The starting design is a 67-residue helical minibinder that lays its first two helices against a ferritin/DPS domain-containing protein from Candidatus Borkfalkia. All structures and outcomes here are computed, and none has been confirmed by experiment.

Target: MYGLSVDSPYPATEDLTADRESVRILSPAYADHGSELTAILQYVYHSIVFSGLRQKQYARLLLEIAIAEMHHLDLLGGMLYQMGALPVFTSRPPRLFDFYSTAAVSYSHEPERMIRDDIRGEKEAICQYQSMLRRLHNEKVGAVISRIILDEELHLATLNSILSEIIHR

Starting design: MLTRYERNRLEYAKLMMSELMEYVESGRAGSEEAIELYEDAKGYVAYYFGDDNEELLDALEYYERSR

The two are predicted to dock like this:
């Protein structure tokens, strides 16, 4: 049910208190251009294209990654909500403008290009989350981010394996 | 009696006001950062509290007179 994720539990996030700093730090990973929402939509789109190319093994793997990214979105949104920010899909929750757009989604349609775009997205996500960890002072929030990074590293390893298969047969 | 989420929203709004007052006290009420925070705080209060919290509205008005 968690998609392609590391086999360990996510840290508890109950009883978070109002925390504007953590909201500000987390917000770009939630629904901005380089966010979990963008990752979800990109993997869903690439999965559909792989299915149309009759490469269902890759379509299935990418969809499992998308499911894991949906759990990450839920974790981030839940923390935002507890900390005082309605988890709306804008660049800076809880603002109700600058609504999310799919402009940053990779709409590539060739197998190698799609996987390379996904690899780049995972590398950028890991870098973004590591930067967030260095700035966060909220240990409970930081624990969740550390756990999410483990999933992103698993995704990157999986995508590198897929790329190798595509370019080397 | 406030739920946990309603309590956190109230505290979030109070944190925004505290940050805004720091700009006023340091003579930076006219900075771009202070103005952006004020617009955020005004929207937050209007959306989640409406007219029901005089202390939050008074804080916004105090900033408006101070910039």
């Amino acid at each position: 049910m968690y998609g392609l994720s590391v086999d360990s539990p996510y840290p508890a996030t109950e009883d978070l208190t109002a925390d504007r700093e953590s909201v500000r730090i987390l917000s770009p990973a939630y629904a901005d251009h380089g966010s979990e929402l963008t990752a979800i939509l990109q993997y869903v789109y690439h999965s559909i294209v792989f299915s149309g190319l009759r490469q269902k093994q890759y379509a299935r793997l990418l969809l499992e990654i998308a499911i894991a990214e949906m759990h990450h979105l839920d974790l981030l949104g839940g923390m935002l909500y507890q900390m005082g920010a309605l988890p709306v899909f804008t660049s800076r929750p809880p603002r109700l403008f600058d609504f999310y757009s799919t402009a940053a989604v990779s709409y590539s349609h060739e197998p190698e290009r799609m996987i390379r775009d996904d690899i780049r997205g995972e590398k950028e996500a890991i870098c973004q989350y590591q930067s967030m960890l260095r700035r966060l002072h909220n240990e409970k929030v930081g624990a969740v981010i550390s756990r999410i990074i483990l999933d992103e590293e698993l995704h990157l390893a999986t995508l590198n394996s897929i790329l190798s298969e595509i370019i080397h047969r | 009696m406030l739920t946990r989420y309603e309590r956190n929203r109230l505290e979030y709004a109070k944190l925004m006001m505290s940050e805004l007052m720091e700009y006023v006290e340091s003579g930076r009420a006219g900075s771009e950062e202070a103005i952006e925070l004020y617009e955020d705080a005004k929207g937050y209060v209007a959306y989640y509290f409406g007219d029901d919290n005089e202390e939050l509205l008074d804080a916004l008005e105090y900033y408006e007179r101070s910039r």

The binder's helix 1 runs along target residues L16 to V23 and Y81 to G84. Its helix 2 meets the target's loops at G84, L86 and R92 to R95. Each round mutates the parent sequence, the best design so far, and is judged against it.

Round 1 makes Y5N, E19W, E36D and L37D. Binder Y5 rests on target Y81 and Q82, E19 pairs with target R20, E36 pairs with R92 and R95, and L37 grazes R20. The variant underperforms badly in silico, with no reliable pose. Lost aromatic packing and disturbed salt bridges are plausible causes.

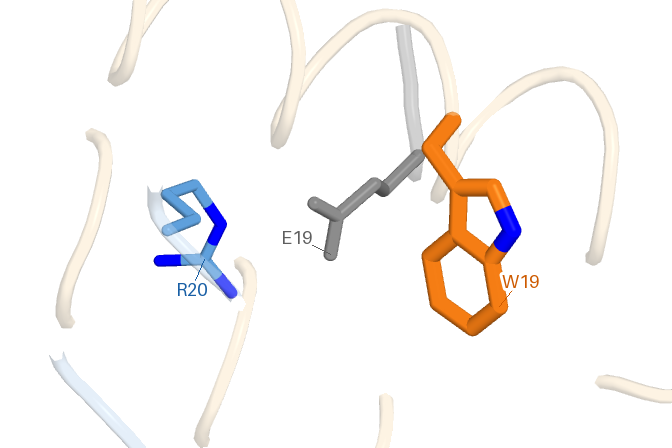
E19W overlaid on the parent's pose near target R20, with the old side chain gray, the new one orange and target residues blue. Here and below, any dashes link polar atoms that lie close in one sampled model; the text follows the consensus of the predictions, so the two can differ.

Round 2 combines N8D, E11I and E36D. Binder N8 hydrogen-bonds to the target backbone at L16 and Q82, E11 touches target A18, and E36 holds its two arginines. The set is predicted to destabilize the complex severely, leaving placement uncertain. Aspartate lacks asparagine's side-chain hydrogen-bond donor and glutamate's reach, and either could matter.

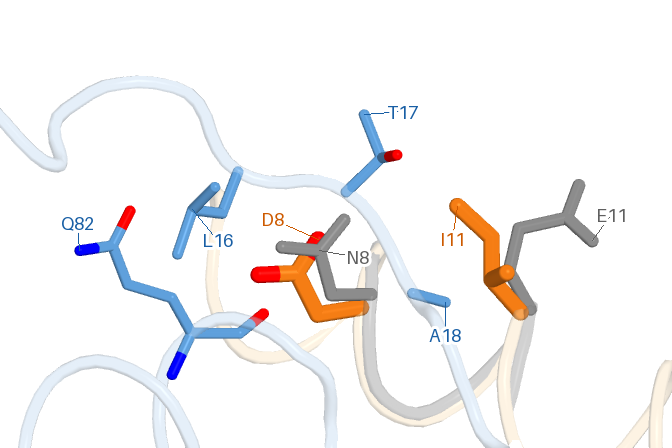
N8D and E11I overlaid on the parent's pose, with target L16, T17, A18 and Q82.

Round 3 tries R4Y, R9K, E19Y and Y47E. On the target, R4 brushes D15 and Q82, R9 hydrogen-bonds to Y81, E19 pairs with R20, and Y47 lies against L86. In silico it falls far short and finds no dependable pose. Removing one acid from beside an arginine and placing another beside a leucine may both hurt.

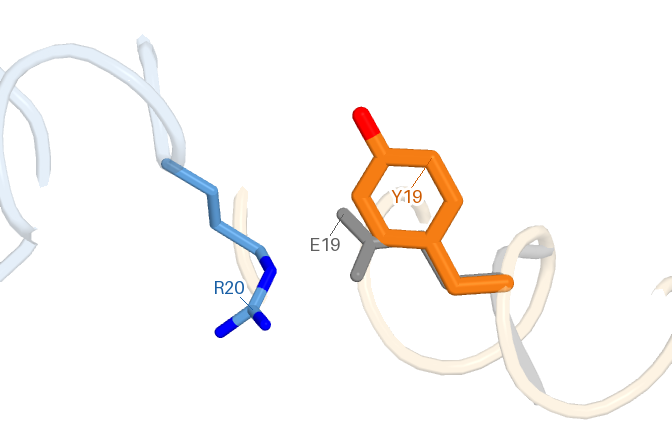
E19Y overlaid on the parent's pose beside target R20.

In round 4, R9E and D40F replace the binder's partners for target Y81 and R95, respectively. Strong destabilization is predicted, again without a trustworthy pose. Phenylalanine cannot form the salt bridge, though the charge reversal at position 9 could also be responsible.

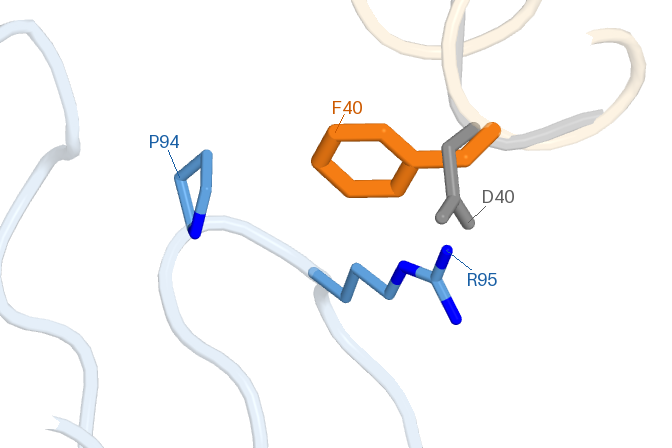
D40F with target P94 and R95.

Round 5 makes only Y48H, where the binder's tyrosine just reaches target L86. It outperforms in silico and becomes the parent sequence. H48 packs against L86, suggesting that the smaller ring fits this loop better. Binder R9 loses its hydrogen bond to target Y81, so that bond appears dispensable.

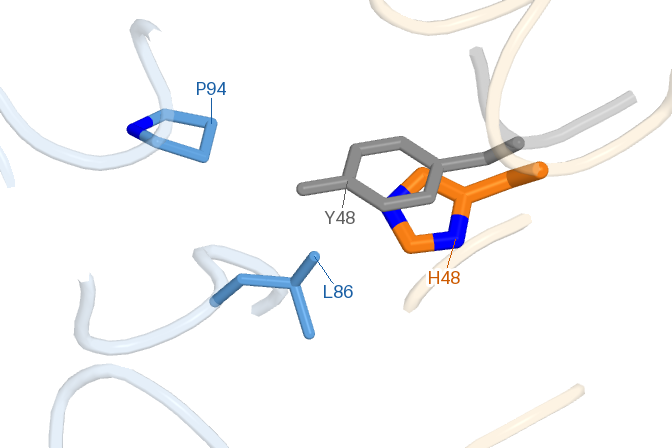
Y48H with target L86 and P94.

Round 6 brings Y12F, L15Q and R28E. Binder Y12 sits against target R20, V23 and G84, L15 covers target A18 and R20, and R28 has no lasting contact. The mutations are predicted to stabilize the complex and are carried forward. F12 keeps the same neighbors, Q15 hydrogen-bonds to the backbone of A18 and R20, and E28 stays clear of the target. Both the new bonds and the less polar ring may help.

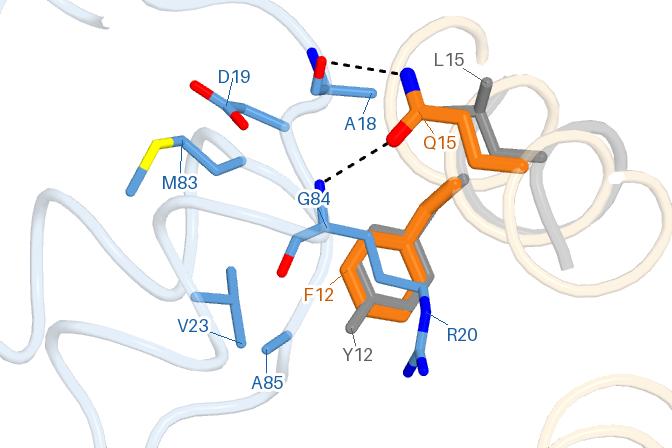
Y12F and L15Q with target A18 to R20, V23 and M83 to A85.

Round 7 tests Y5F, F12E and E36Y, altering the binder's contacts with target Y81 and Q82, the patch around V23, and R92 and R95, respectively. It underperforms heavily in silico and cannot be placed reliably. Likely costs are a charge in a partly nonpolar patch and the loss of E36's salt bridges.

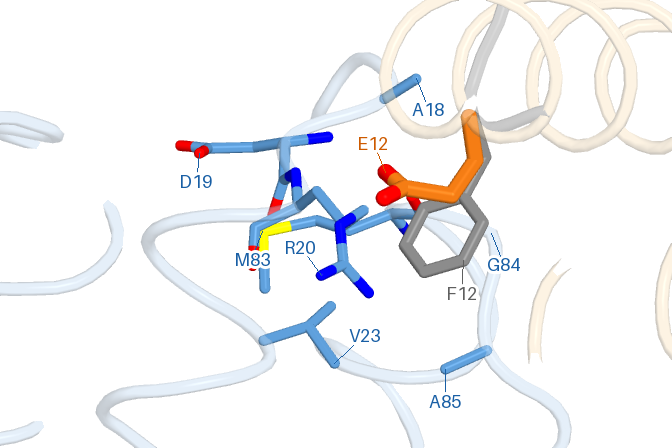
F12E overlaid on the parent's pose, with target A18 to R20, V23 and M83 to A85.

Round 8 pairs L2M, in a binder loop with no regular target contact, with M16Y, where methionine leans on target R20. The pair outperforms in silico and joins the parent sequence. M2 remains uninvolved, Y16 lies against R20, and binder F12 now also reaches target D19 and M83. A flat ring suits an arginine side chain, making Y16 the likelier contributor.

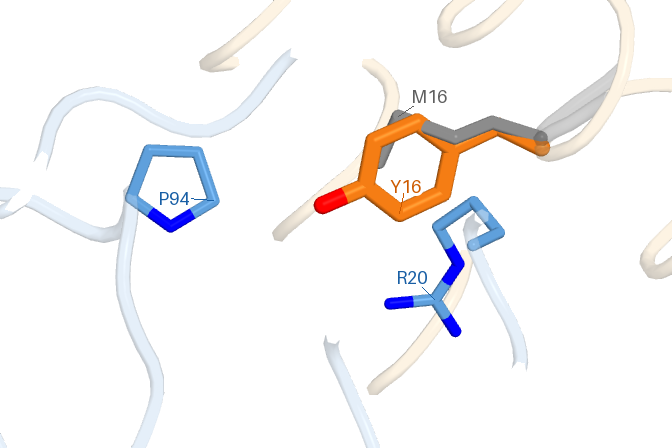
M16Y with target R20 and P94.

Round 9 introduces G43E at a helix 2 position with no consistent target contact. Predicted stability is about unchanged, so the parent sequence stays. E43 touches target L96 and hydrogen-bonds to its backbone, and binder F12 reaches target P94, yet these additions bring no clear gain.

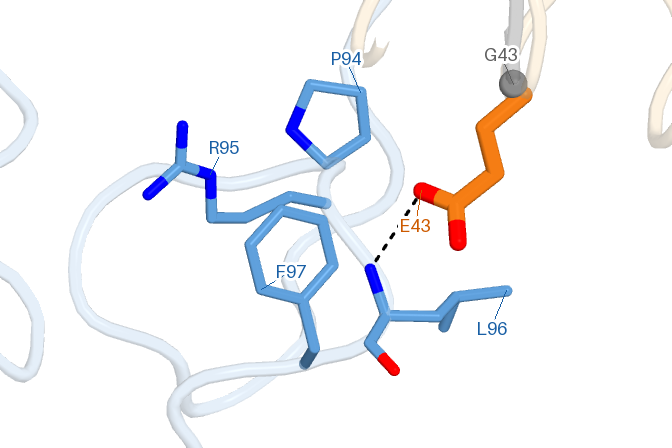
G43E with target P94, R95, L96 and F97.

Round 10 makes R4E, F12W, E36T and L37V. Binder R4 skims target D15 and L16, F12 fills its patch, E36 pairs with target R92 and R95, and L37 grazes R20. The prediction is a much less stable complex with no settled pose. Tryptophan may be too bulky, but threonine also gives up the salt bridges.

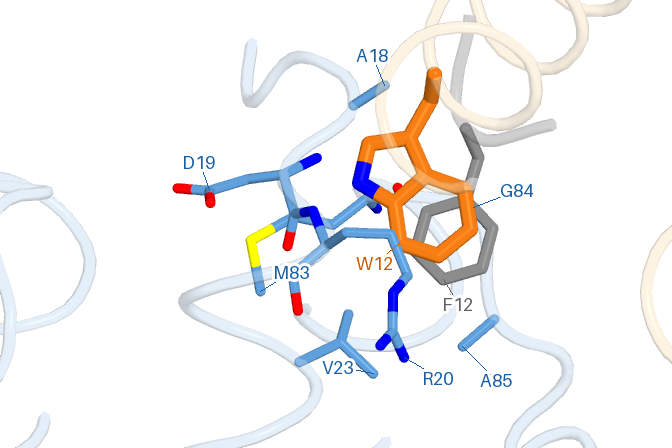
F12W overlaid on the parent's pose, with target A18 to R20, V23 and M83 to A85.

Round 11 changes three binder tyrosines with Y16H, Y44Q and Y47F. Y16 rests on target R20, Y44 hydrogen-bonds to the target's G84 backbone and touches P94, and Y47 covers L86 and L96. The variant underperforms by a wide margin in silico. H16 adds a hydrogen bond to R20, Q44 bonds to the P94 backbone instead of G84, and F47 keeps its neighbors. Binder N8 loses target A18, while F12 trades M83 for A85 and P94. Losing the G84 anchor may be what shifts the fit.

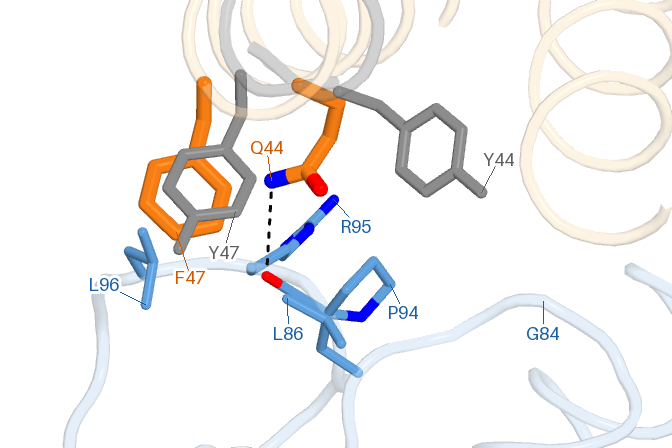
Y44Q and Y47F with target G84, L86, P94, R95 and L96.

Round 12 restores two starting residues through F12Y and H48Y, in the target's V23 patch and beside its L86. This is predicted to destabilize the complex greatly. Y12 loses target D19, Y48 swaps packing for a hydrogen bond to the L86 backbone, and binder Q15 no longer packs against A18. Both sites seem to favor close packing over an extra hydroxyl.

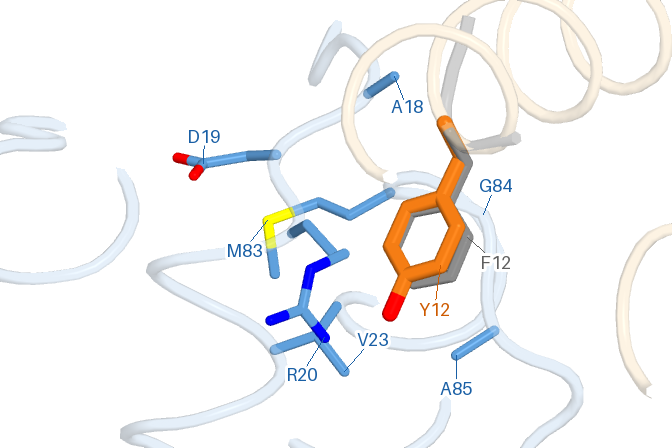
F12Y with target A18 to R20, V23 and M83 to A85.

Round 13 combines R4K, Y5I, A34G and G43E. Binder R4 skims target D15 and L16, Y5 rests on target Y81 and Q82, and A34 and G43 make no lasting contact. The combination outperforms in silico and is adopted whole. K4 settles against D15, I5 keeps only Y81, G34 stays away, and E43 bonds to the target's L96 backbone while touching F97. Since G43E alone was neutral, the gain probably involves the other mutations.

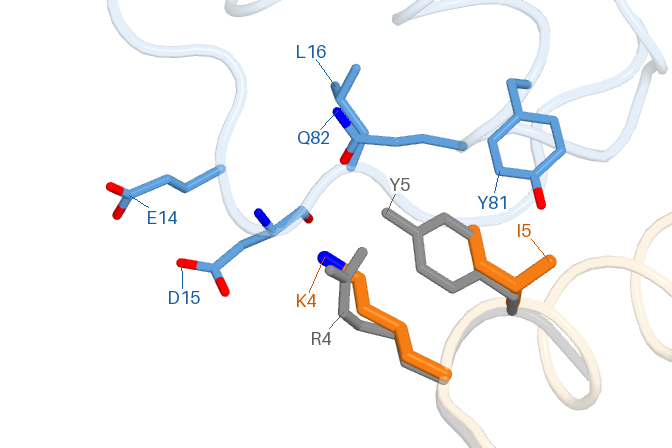
R4K and Y5I with target E14, D15, L16, Y81 and Q82.

Round 14 tries E19K, Y44H and Y47M. Binder E19 now pairs with both target R20 and R24, Y44 holds target G84 and P94, and Y47 covers L86 and L96. A large destabilization is predicted, and the pose becomes uncertain. Lysine would face two like charges, and the loss of both tyrosines may compound that.

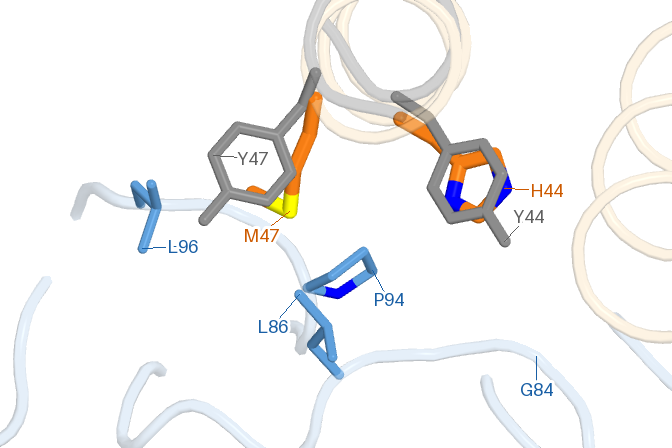
Y47M and Y44H with target G84, L86, P94 and L96.

Round 15 makes E11D, Y16Q and Y44H, whose old side chains touch target A18, R20, and G84 and P94, respectively. In silico it underperforms sharply. Q16 still meets R20, but D11 and H44 scarcely reach their partners, and binder F12 loses target M83. New hydrogen bonds from binder K4 to target E14 and from R9 to Y81 do not compensate. The shorter side chains probably leave gaps.

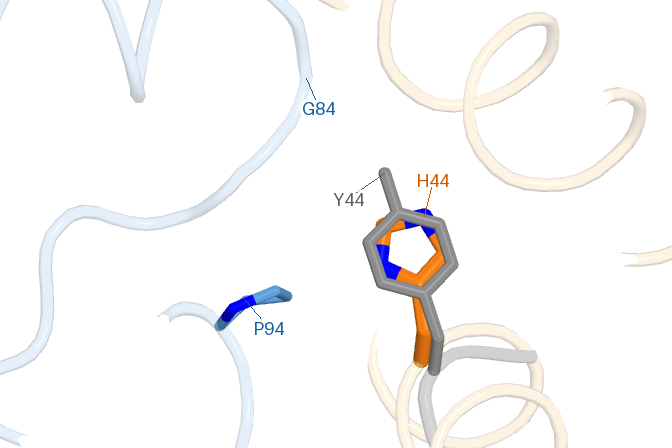
Y44H with target G84 and P94.

Round 16 applies F12Y and Y16M to the two binder rings beside target R20. The pair is predicted to destabilize the complex. M16 still touches R20 and Y12 hydrogen-bonds to it, but Y12 loses target D19, M83 and P94, and binder Y47 loses L96. The hydroxyl may keep the ring from seating fully, although its effect is not isolated.

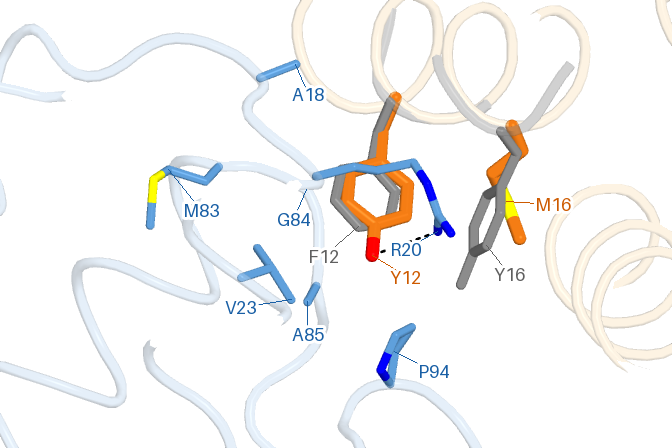
F12Y and Y16M with target A18, R20, V23, M83 to A85 and P94.

The best design comes from round 13 and carries L2M, R4K, Y5I, Y12F, L15Q, M16Y, R28E, A34G, G43E and Y48H. It far outperforms the start in silico, with a confidently predicted interface.

Final design: MMTKIERNRLEFAKQYMSELMEYVESGEAGSEEGIELYEDAKEYVAYHFGDDNEELLDALEYYERSR

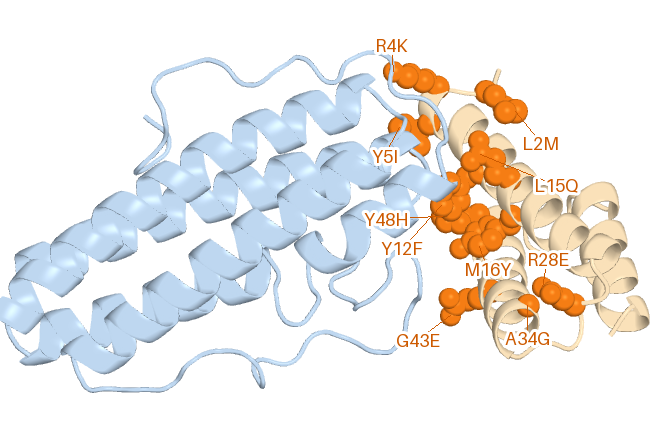
The final complex, with the target pale blue, the binder pale orange and side chains that differ from the start as orange spheres.

The predictions favor a binder with phenylalanine at position 12, seated among target R20, V23, M83 and G84, and tyrosine at 16 against R20. They favor amides at binder positions 8 and 15 to bond with the target backbone, and acids at 19, 36 and 40 to meet the target's R20, R24, R92 and R95. Along the target's loops, they favor binder Y44 for G84 and P94, Y47 for L86 and L96, and the compact H48 for L86, the only gain isolated by a single mutation.

Variants that remove or shorten those acids, replace Y44, or put a charged or larger residue at position 12 all fare worse. Those changes always came with others, so they are patterns to avoid whose individual costs remain uncertain. An added hydrogen bond alone is no assurance of better predicted binding, especially when packing is lost in exchange.